Engineer: A tryptophan lies among the helix residues of this site on a DUF6508 domain-containing protein from Neobacillus, and the binder facing it is a nanobody.

The target sequence is: MNYKKQIDYIPYFANDKTEFCKWISGYPNYDDRLGDFINSIYETDLLKKDYLDDINGKITDKDIIKAIPTSNFELLKSILTYYVRQERFCDGIWAMAAKEKVFLKILYRLREIVGQ

The starting nanobody, numbered sequentially along its chain, is: QVQLQESGGGLVQAGGSLTLSCAVSGLTRPAYGMGWFRQAPGKEREFVAAITWLEGYTYYTDSVKGRFTISRDNAKNTVFLQMNSLKPEDTAVYYCAASTQVGGSPRSVIAAMNYWGQGTQVTVSS

The two are predicted to dock like this:
Amino acid sequence: MNYKKQIDYIPYFANDKTEFCKWISGYPNYDDRLGDFINSIYETDLLKKDYLDDINGKITDKDIIKAIPTSNFELLKSILTYYVRQERFCDGIWAMAAKEKVFLKILYRLREIVGQ
Amino acid sequence: QVQLQESGGGLVQAGGSLTLSCAVSGLTRPAYGMGWFRQAPGKEREFVAAITWLEGYTYYTDSVKGRFTISRDNAKNTVFLQMNSLKPEDTAVYYCAASTQVGGSPRSVIAAMNYWGQGTQVTVSS
Repeated sequence: MNYKKQIDYIPYFANDKTEFCKWISGYPNYDDRLGDFINSIYETDLLKKDYLDDINGKITDKDIIKAIPTSNFELLKSILTYYVRQERFCDGIWAMAAKEKVFLKILYRLREIVGQ
Repeated sequence: QVQLQESGGGLVQAGGSLTLSCAVSGLTRPAYGMGWFRQAPGKEREFVAAITWLEGYTYYTDSVKGRFTISRDNAKNTVFLQMNSLKPEDTAVYYCAASTQVGGSPRSVIAAMNYWGQGTQVTVSS
């Protein structure tokens, strides 16, 4: 599987001036490119059905984020899946993951693992 | 020019069934949310059902739960509403709606609906 489409988002997530989300009437209005990034993940094999099995021992975002730089491919997929699917339960998670450099860290690690 | 083309409306007896269909054309991005709203005479337009592109999540207003089923064909940007056990109070103009705004929750997707069809009349006789 080729992940260049996802890895090419690194400059987008690295740009500190990017407005990833505007809150309109209490709901997130996401930047179009962020939405397209999320959709591109669904076109890959990066999402894991059983992702909670890999992260059940990590009870905070800080613990999950700390694991990214040393994660193997299976754990990295579980971490990515966690943030992609968490939006279902809490509006704004994708914006927070973008602003706090979580997606950026995941993409850096993905690039290291796959050599792209 | 985004166009939403509804079909499948009509006159049906109480207890009957109808399937509404809506095809979306002219989009340059995915329809991340699609759904149905309805407006009965003298009433405000109300949410009926929605479905998301990414996970296929569905959300229904309480009065149609168990009777209506929303589904979609992402390859054709088409949404369907199967309406069973129809009641006279389901009589309304039904509007297809879509959004290219990505949303994770059904409620945020519903709030983002910004493309609308012309509506199709559903009339349920007693």

Analyst: That tryptophan is the target's Trp94. Every structure and binding effect discussed here is computed, not measured.

Engineer: The first variant combines p.Trp53Gln in CDR2 with p.Gly103Val and p.Gly104Arg in CDR3. Trp53 hydrogen-bonds to target Asn39. Both glycines graze target Trp94, and Gly104 also brushes target Glu87 and Arg88. What happens?

Analyst: It is predicted to bind far more weakly. Gln53 keeps the hydrogen bond, Val103 finds no lasting contact, and Arg104 lies against target Glu87, Arg88 and Trp94. Binder Gln101 and Val102 lose some packing, so the added bulk may displace CDR3.

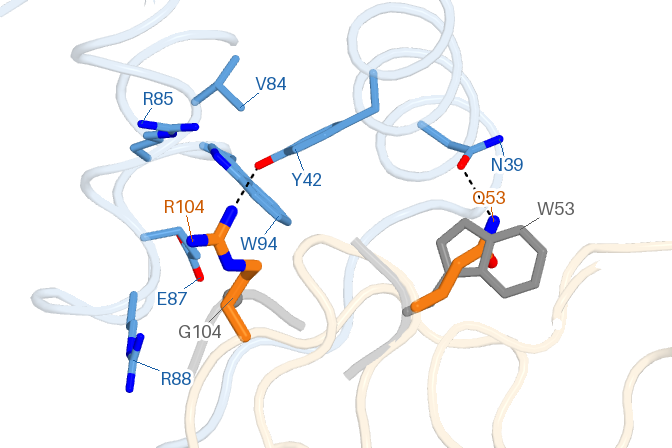
The mutations p.Gly104Arg and p.Trp53Gln, with old side chains gray, new ones orange, and target residues including Asn39, Arg88 and Trp94 blue. These views use one predicted model apiece and draw its polar contacts as dashes; the discussion ignores those that don't recur across predictions.

Engineer: What about p.Glu55Gly with p.Gly104Leu? Gly104 has only those light contacts, while Glu55 in CDR2 packs against and hydrogen-bonds to target Tyr42 and forms a salt bridge with target Arg85.

Analyst: That is a predicted gain, making this the incumbent, the design that further mutations build on. Leu104 nestles against target Glu87, Arg88 and Trp94, while Gly55 skims target Tyr42. Binder Tyr57 shifts its hydrogen bond from target Arg88 to Arg85, binder Tyr59 bonds to Arg88, and binder Tyr32 loses its bond to target Asp36. Leucine plausibly covers the tryptophan without putting positive charge beside Arg88, though either mutation could be responsible.

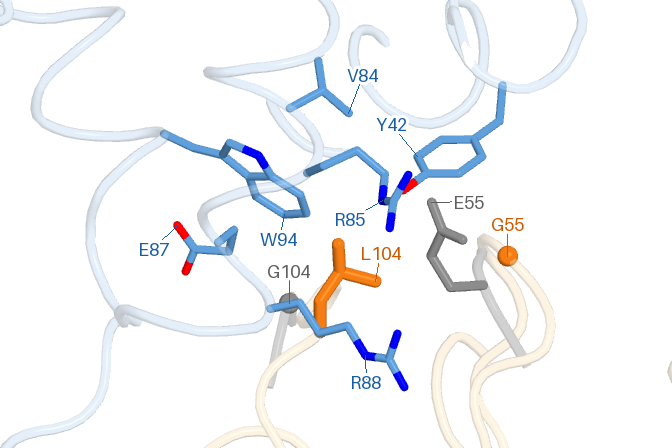
The mutations p.Gly104Leu and p.Glu55Gly with target Tyr42, Arg85, Glu87, Arg88 and Trp94.

Engineer: Take p.Trp53Asn, p.Gln101Ile and p.Ser108Leu. Trp53 bonds to target Asn39. In CDR3, Gln101 rests on target Asn29 and Ser108 hydrogen-bonds to target Asp91.

Analyst: The predicted loss is large, and the nanobody cannot be placed reliably, so its new contacts are unknown. Leucine cannot replace a hydroxyl's bond to aspartate, which may contribute.

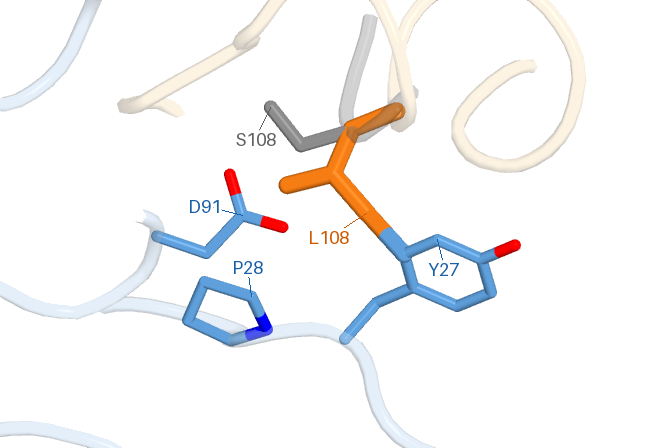
The mutation p.Ser108Leu with target Tyr27, Pro28 and Asp91.

Engineer: How do p.Ser105His and p.Arg107Ile fare in CDR3? Ser105 touches target Arg88 and hydrogen-bonds to target Asp91, while Arg107 just brushes target Tyr27 and Asp91.

Analyst: The pair is computed to be strongly unfavorable. Both new side chains meet target Tyr27, and His105 touches Asp91 without the hydrogen bond. Packing may be a poor substitute for that bond, although arginine's charge disappears too.

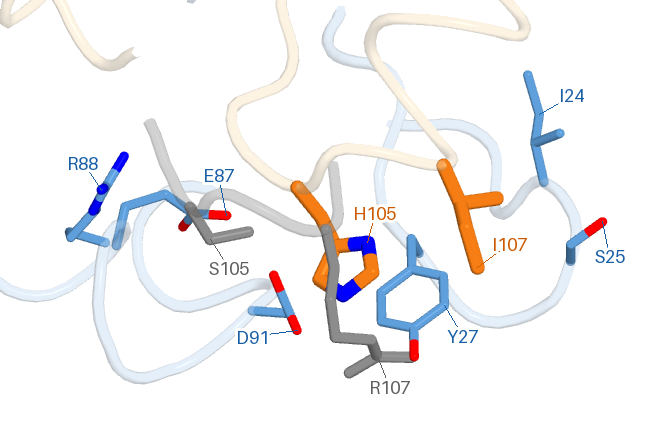
The mutations p.Ser105His and p.Arg107Ile with target Tyr27, Arg88 and Asp91.

Engineer: And p.Tyr32Met with p.Tyr57Trp? Tyr32 in CDR1 leans on target Asn39. Tyr57 in CDR2 bonds to target Arg85 and lies against target Arg88.

Analyst: This variant is predicted to bind much more weakly. It has no dependable pose, so contacts cannot show which tyrosine is missed.

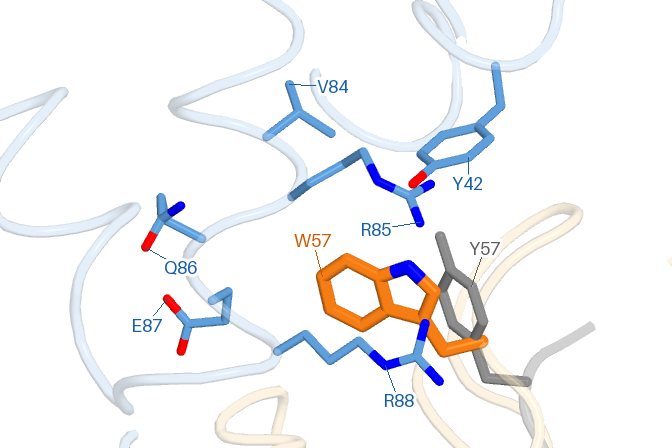
The mutation p.Tyr57Trp with target Tyr42, Arg85 and Arg88.

Engineer: Consider p.Leu104Val and p.Arg107Lys. Leu104 covers target Glu87, Arg88 and Trp94, and Arg107 still grazes target Tyr27 and Asp91.

Analyst: The result is a predicted loss. Val104 keeps Glu87 and Trp94 but no longer packs against Arg88, and Lys107 skims Tyr27. Other contacts rearrange: binder Leu54 trades target Tyr42 for Trp94, and binder Tyr57 loses its bond to target Arg85. Valine may be too short for this patch, though its effect is not isolated.

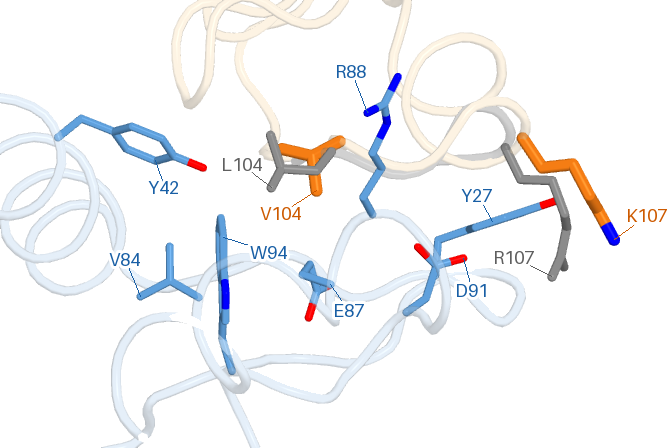
The mutations p.Leu104Val and p.Arg107Lys with target Tyr27, Glu87, Arg88 and Trp94.

Engineer: What of p.Arg29Asn, p.Pro30Ser and p.Leu54Ile? Arg29 in CDR1 forms salt bridges with target Asp32 and Asp36 and bonds to the Asp32 backbone. Pro30 grazes target Asn39, and Leu54 in CDR2 sits against target Asn39 and Tyr42.

Analyst: Together they are computed to be highly unfavorable, and the binding geometry is uncertain. One possible cause is that neutral asparagine cannot form salt bridges with the aspartates.

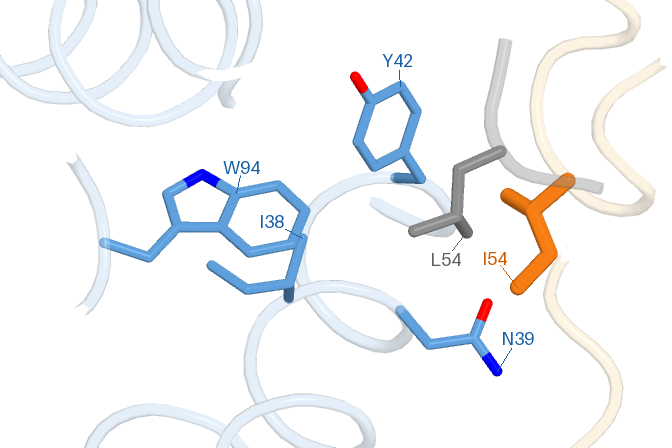
The mutation p.Leu54Ile, overlaid on the earlier design's pose, with target Ile38, Asn39, Tyr42 and Trp94.

Engineer: Now take p.Val102Pro and p.Ala111Leu in CDR3. Val102 contacts target Tyr30, Gly35 and Trp94, and Ala111 rests on target Tyr27.

Analyst: This variant is predicted to bind more tightly and becomes the incumbent. Pro102 and Leu111 keep the same partners, and binder Ala112 now reaches Tyr27 too. Proline may stiffen the loop and leucine may cover more of the aromatic ring, but their contributions cannot be separated.

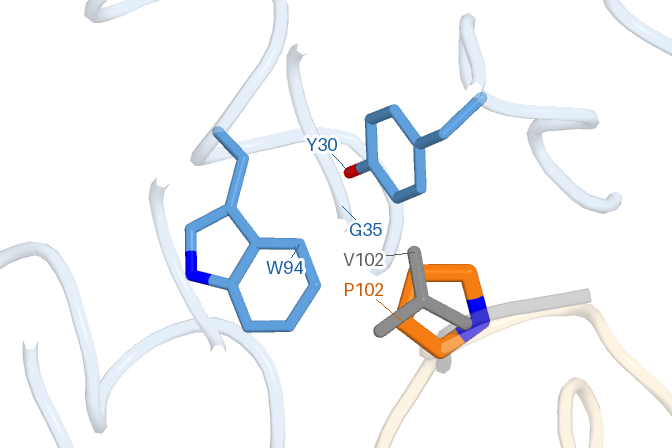
The mutation p.Val102Pro with target Tyr30, Gly35 and Trp94.

Engineer: What follows from p.Arg107Leu and p.Ala112Gln? In this incumbent, Arg107 touches target Gly26 and hydrogen-bonds to its backbone, while Ala112 lies on target Tyr27.

Analyst: A large predicted loss follows, with no trustworthy pose. Leucine's side chain cannot make that hydrogen bond and glutamine might crowd the tyrosine, but both explanations are conjecture.

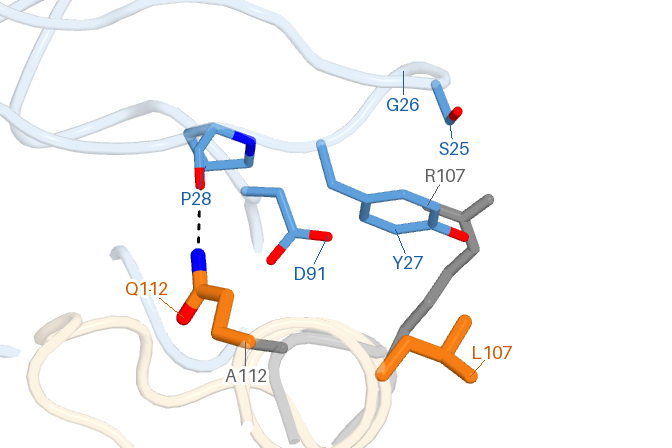
The mutations p.Arg107Leu and p.Ala112Gln with target Gly26, Tyr27 and Asp91.

Engineer: Suppose CDR2 takes p.Leu54Pro, p.Gly55Glu and p.Tyr57Asp. Leu54 contacts target Asn39 and Tyr42, Gly55 skims that tyrosine, and Tyr57 lies against target Arg88.

Analyst: It is predicted to bind far more weakly. Glu55 regains its bond to target Tyr42 and its salt bridge with target Arg85, and Asp57 pairs with target Arg88. However, binder Pro54 and Tyr32 do not pack against Asn39. Salt bridges may fail to repay the lost packing and the cost of stripping water from charged groups.

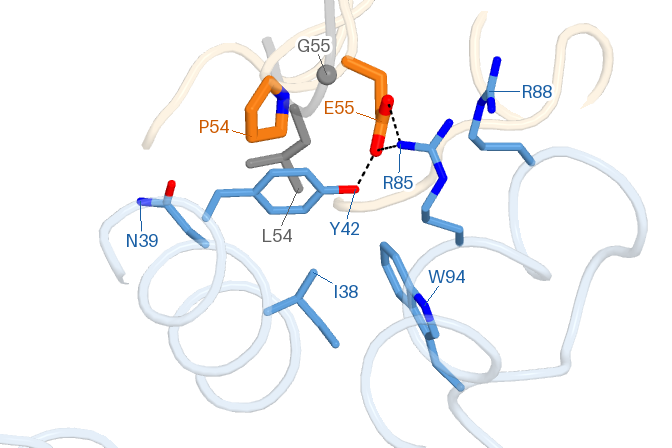
The mutations p.Leu54Pro and p.Gly55Glu with target Asn39, Tyr42, Arg85 and Arg88.

Engineer: How about p.Leu54Phe and p.Arg107Phe? They replace the leucine on target Asn39 and Tyr42 and the arginine bonded to target Gly26.

Analyst: That combination is computed to be very unfavorable. The rings may fit poorly, but the modelled placement is too uncertain to tell.

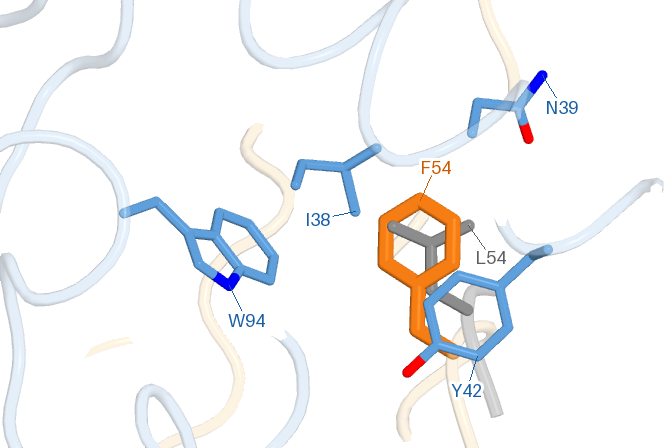
The mutation p.Leu54Phe with target Ile38, Asn39, Tyr42 and Trp94.

Engineer: Another variant has p.Arg29Phe, p.Gly55Phe and p.Pro106Leu. Arg29 pairs with target Asp32 and Asp36, Gly55 brushes target Tyr42, and Pro106 in CDR3 grazes target Arg88.

Analyst: It brings a large predicted loss and no reliable picture of the interface. Removing arginine's charge could matter, as could reshaping loops by replacing glycine and proline.

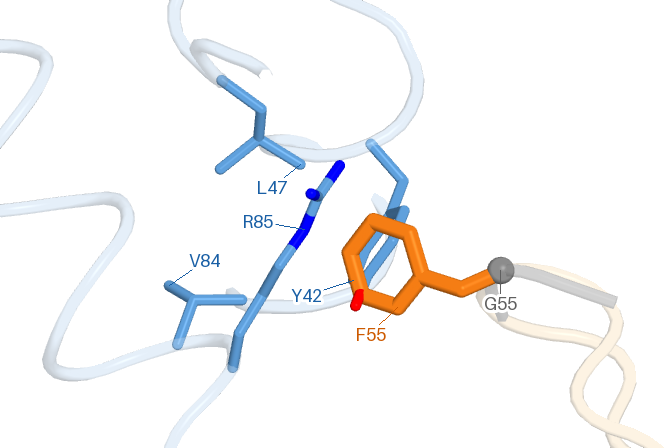
The mutation p.Gly55Phe, overlaid on the earlier design's pose, with target Tyr42, Leu47, Val84 and Arg85.

Engineer: What about p.Arg29Ser, p.Tyr32Arg and p.Leu54Tyr? Arg29 holds the same aspartates, Tyr32 bonds to the backbone of target Gly35 and touches target Asn39, and Leu54 meets target Asn39 and Tyr42.

Analyst: The variant is predicted to bind much more weakly. Ser29 has no stable partner, Arg32 forms a salt bridge with target Asp36, and Tyr54 spreads over target Gly35, Ile38, Asn39, Tyr42 and Trp94. Binder Arg107 loses its backbone bond. The new contacts apparently do not make up for those surrendered.

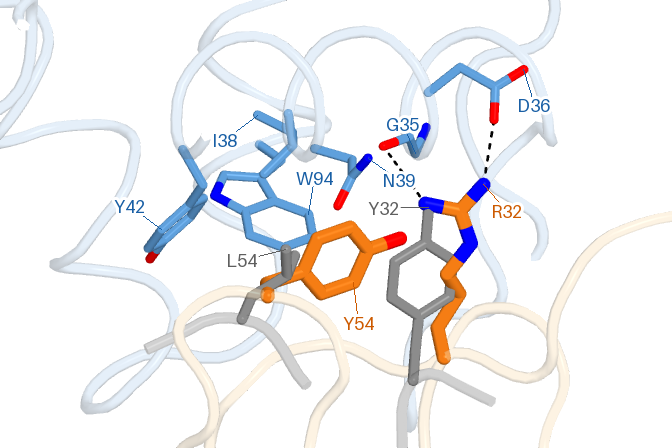
The mutations p.Leu54Tyr and p.Tyr32Arg with target Gly35, Asp36, Asn39, Tyr42 and Trp94.

Engineer: Consider p.Trp53Lys, p.Gly103Ser and p.Asn114Ser. Trp53 bonds to target Asn39, Gly103 grazes target Trp94, and Asn114 in CDR3 has no persistent target contact.

Analyst: The set is computed to be favorable and is carried forward. Lys53 keeps the hydrogen bond, Ser103 brushes target Tyr27, Ser114 remains unengaged, and binder Pro102 loses its packing against target Tyr30. These contacts do not explain the gain.

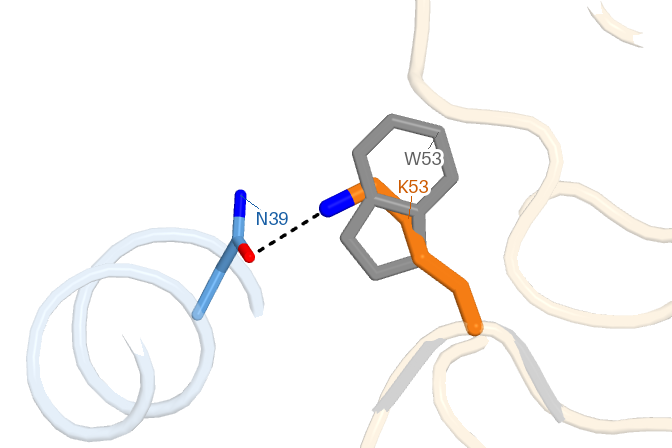
The mutation p.Trp53Lys with target Asn39.

Engineer: And p.Tyr32Thr with p.Gln101His? Tyr32 still engages target Gly35 and Asn39. Gln101 rests against target Asn29 and hydrogen-bonds to it and to the backbone of target Tyr30.

Analyst: The predicted loss is large. Thr32 makes no lasting contact, His101 keeps only the bond to Asn29, and binder Arg29 loses its bond to the backbone of target Asp32. The original side chains may have the reach and geometry needed to bond to the target's backbone.

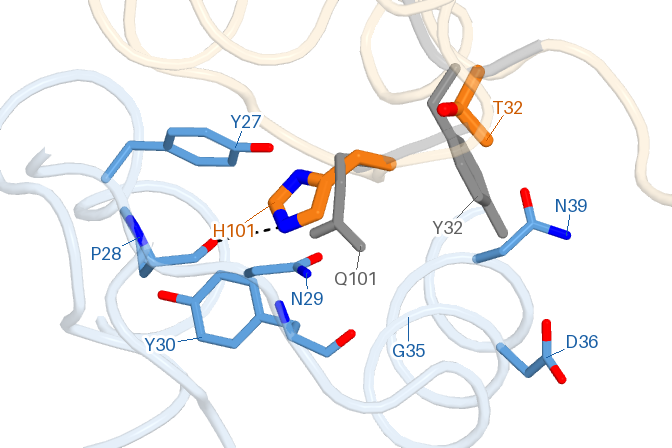
The mutations p.Gln101His and p.Tyr32Thr with target Asn29, Tyr30, Gly35 and Asn39.

Engineer: Which design comes out best overall?

Analyst: The incumbent carrying p.Trp53Lys, p.Glu55Gly, p.Val102Pro, p.Gly103Ser, p.Gly104Leu, p.Ala111Leu and p.Asn114Ser. It is predicted to bind far more tightly than the starting nanobody, with a confidently modelled interface.

Its sequence is: QVQLQESGGGLVQAGGSLTLSCAVSGLTRPAYGMGWFRQAPGKEREFVAAITKLGGYTYYTDSVKGRFTISRDNAKNTVFLQMNSLKPEDTAVYYCAASTQPSLSPRSVILAMSYWGQGTQVTVSS

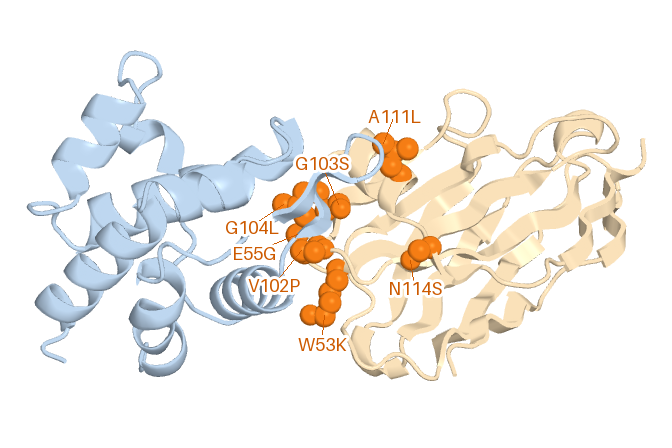
The whole final complex, with the target pale blue, the binder pale orange, and side chains that differ from the start as orange spheres.

Engineer: So what does this target want from a binder?

Analyst: The predictions favor nonpolar CDR3 side chains against the target's aromatic rings: Pro102 and Leu104 on target Trp94, and Leu111 and Ala112 on target Tyr27. In CDR2 they favor Leu54 against target Asn39 and Tyr42, glycine at 55, and Tyr57 and Tyr59 beside target Arg88. Binder position 53 accepts lysine as a hydrogen-bond partner for Asn39.

They also favor keeping the polar contacts: positive Arg29 at target Asp32 and Asp36, the small hydroxyl side chains of Ser105 and Ser108 at target Asp91, and Tyr32, Gln101 and Arg107 bonded to the target's backbone.

The mutations come in groups, so each preference is an inference. Within that limit, the predictions argue against swapping those polar residues for hydrophobic ones, replacing Leu54, putting arginine or valine at 104, or giving up CDR2 packing for salt bridges.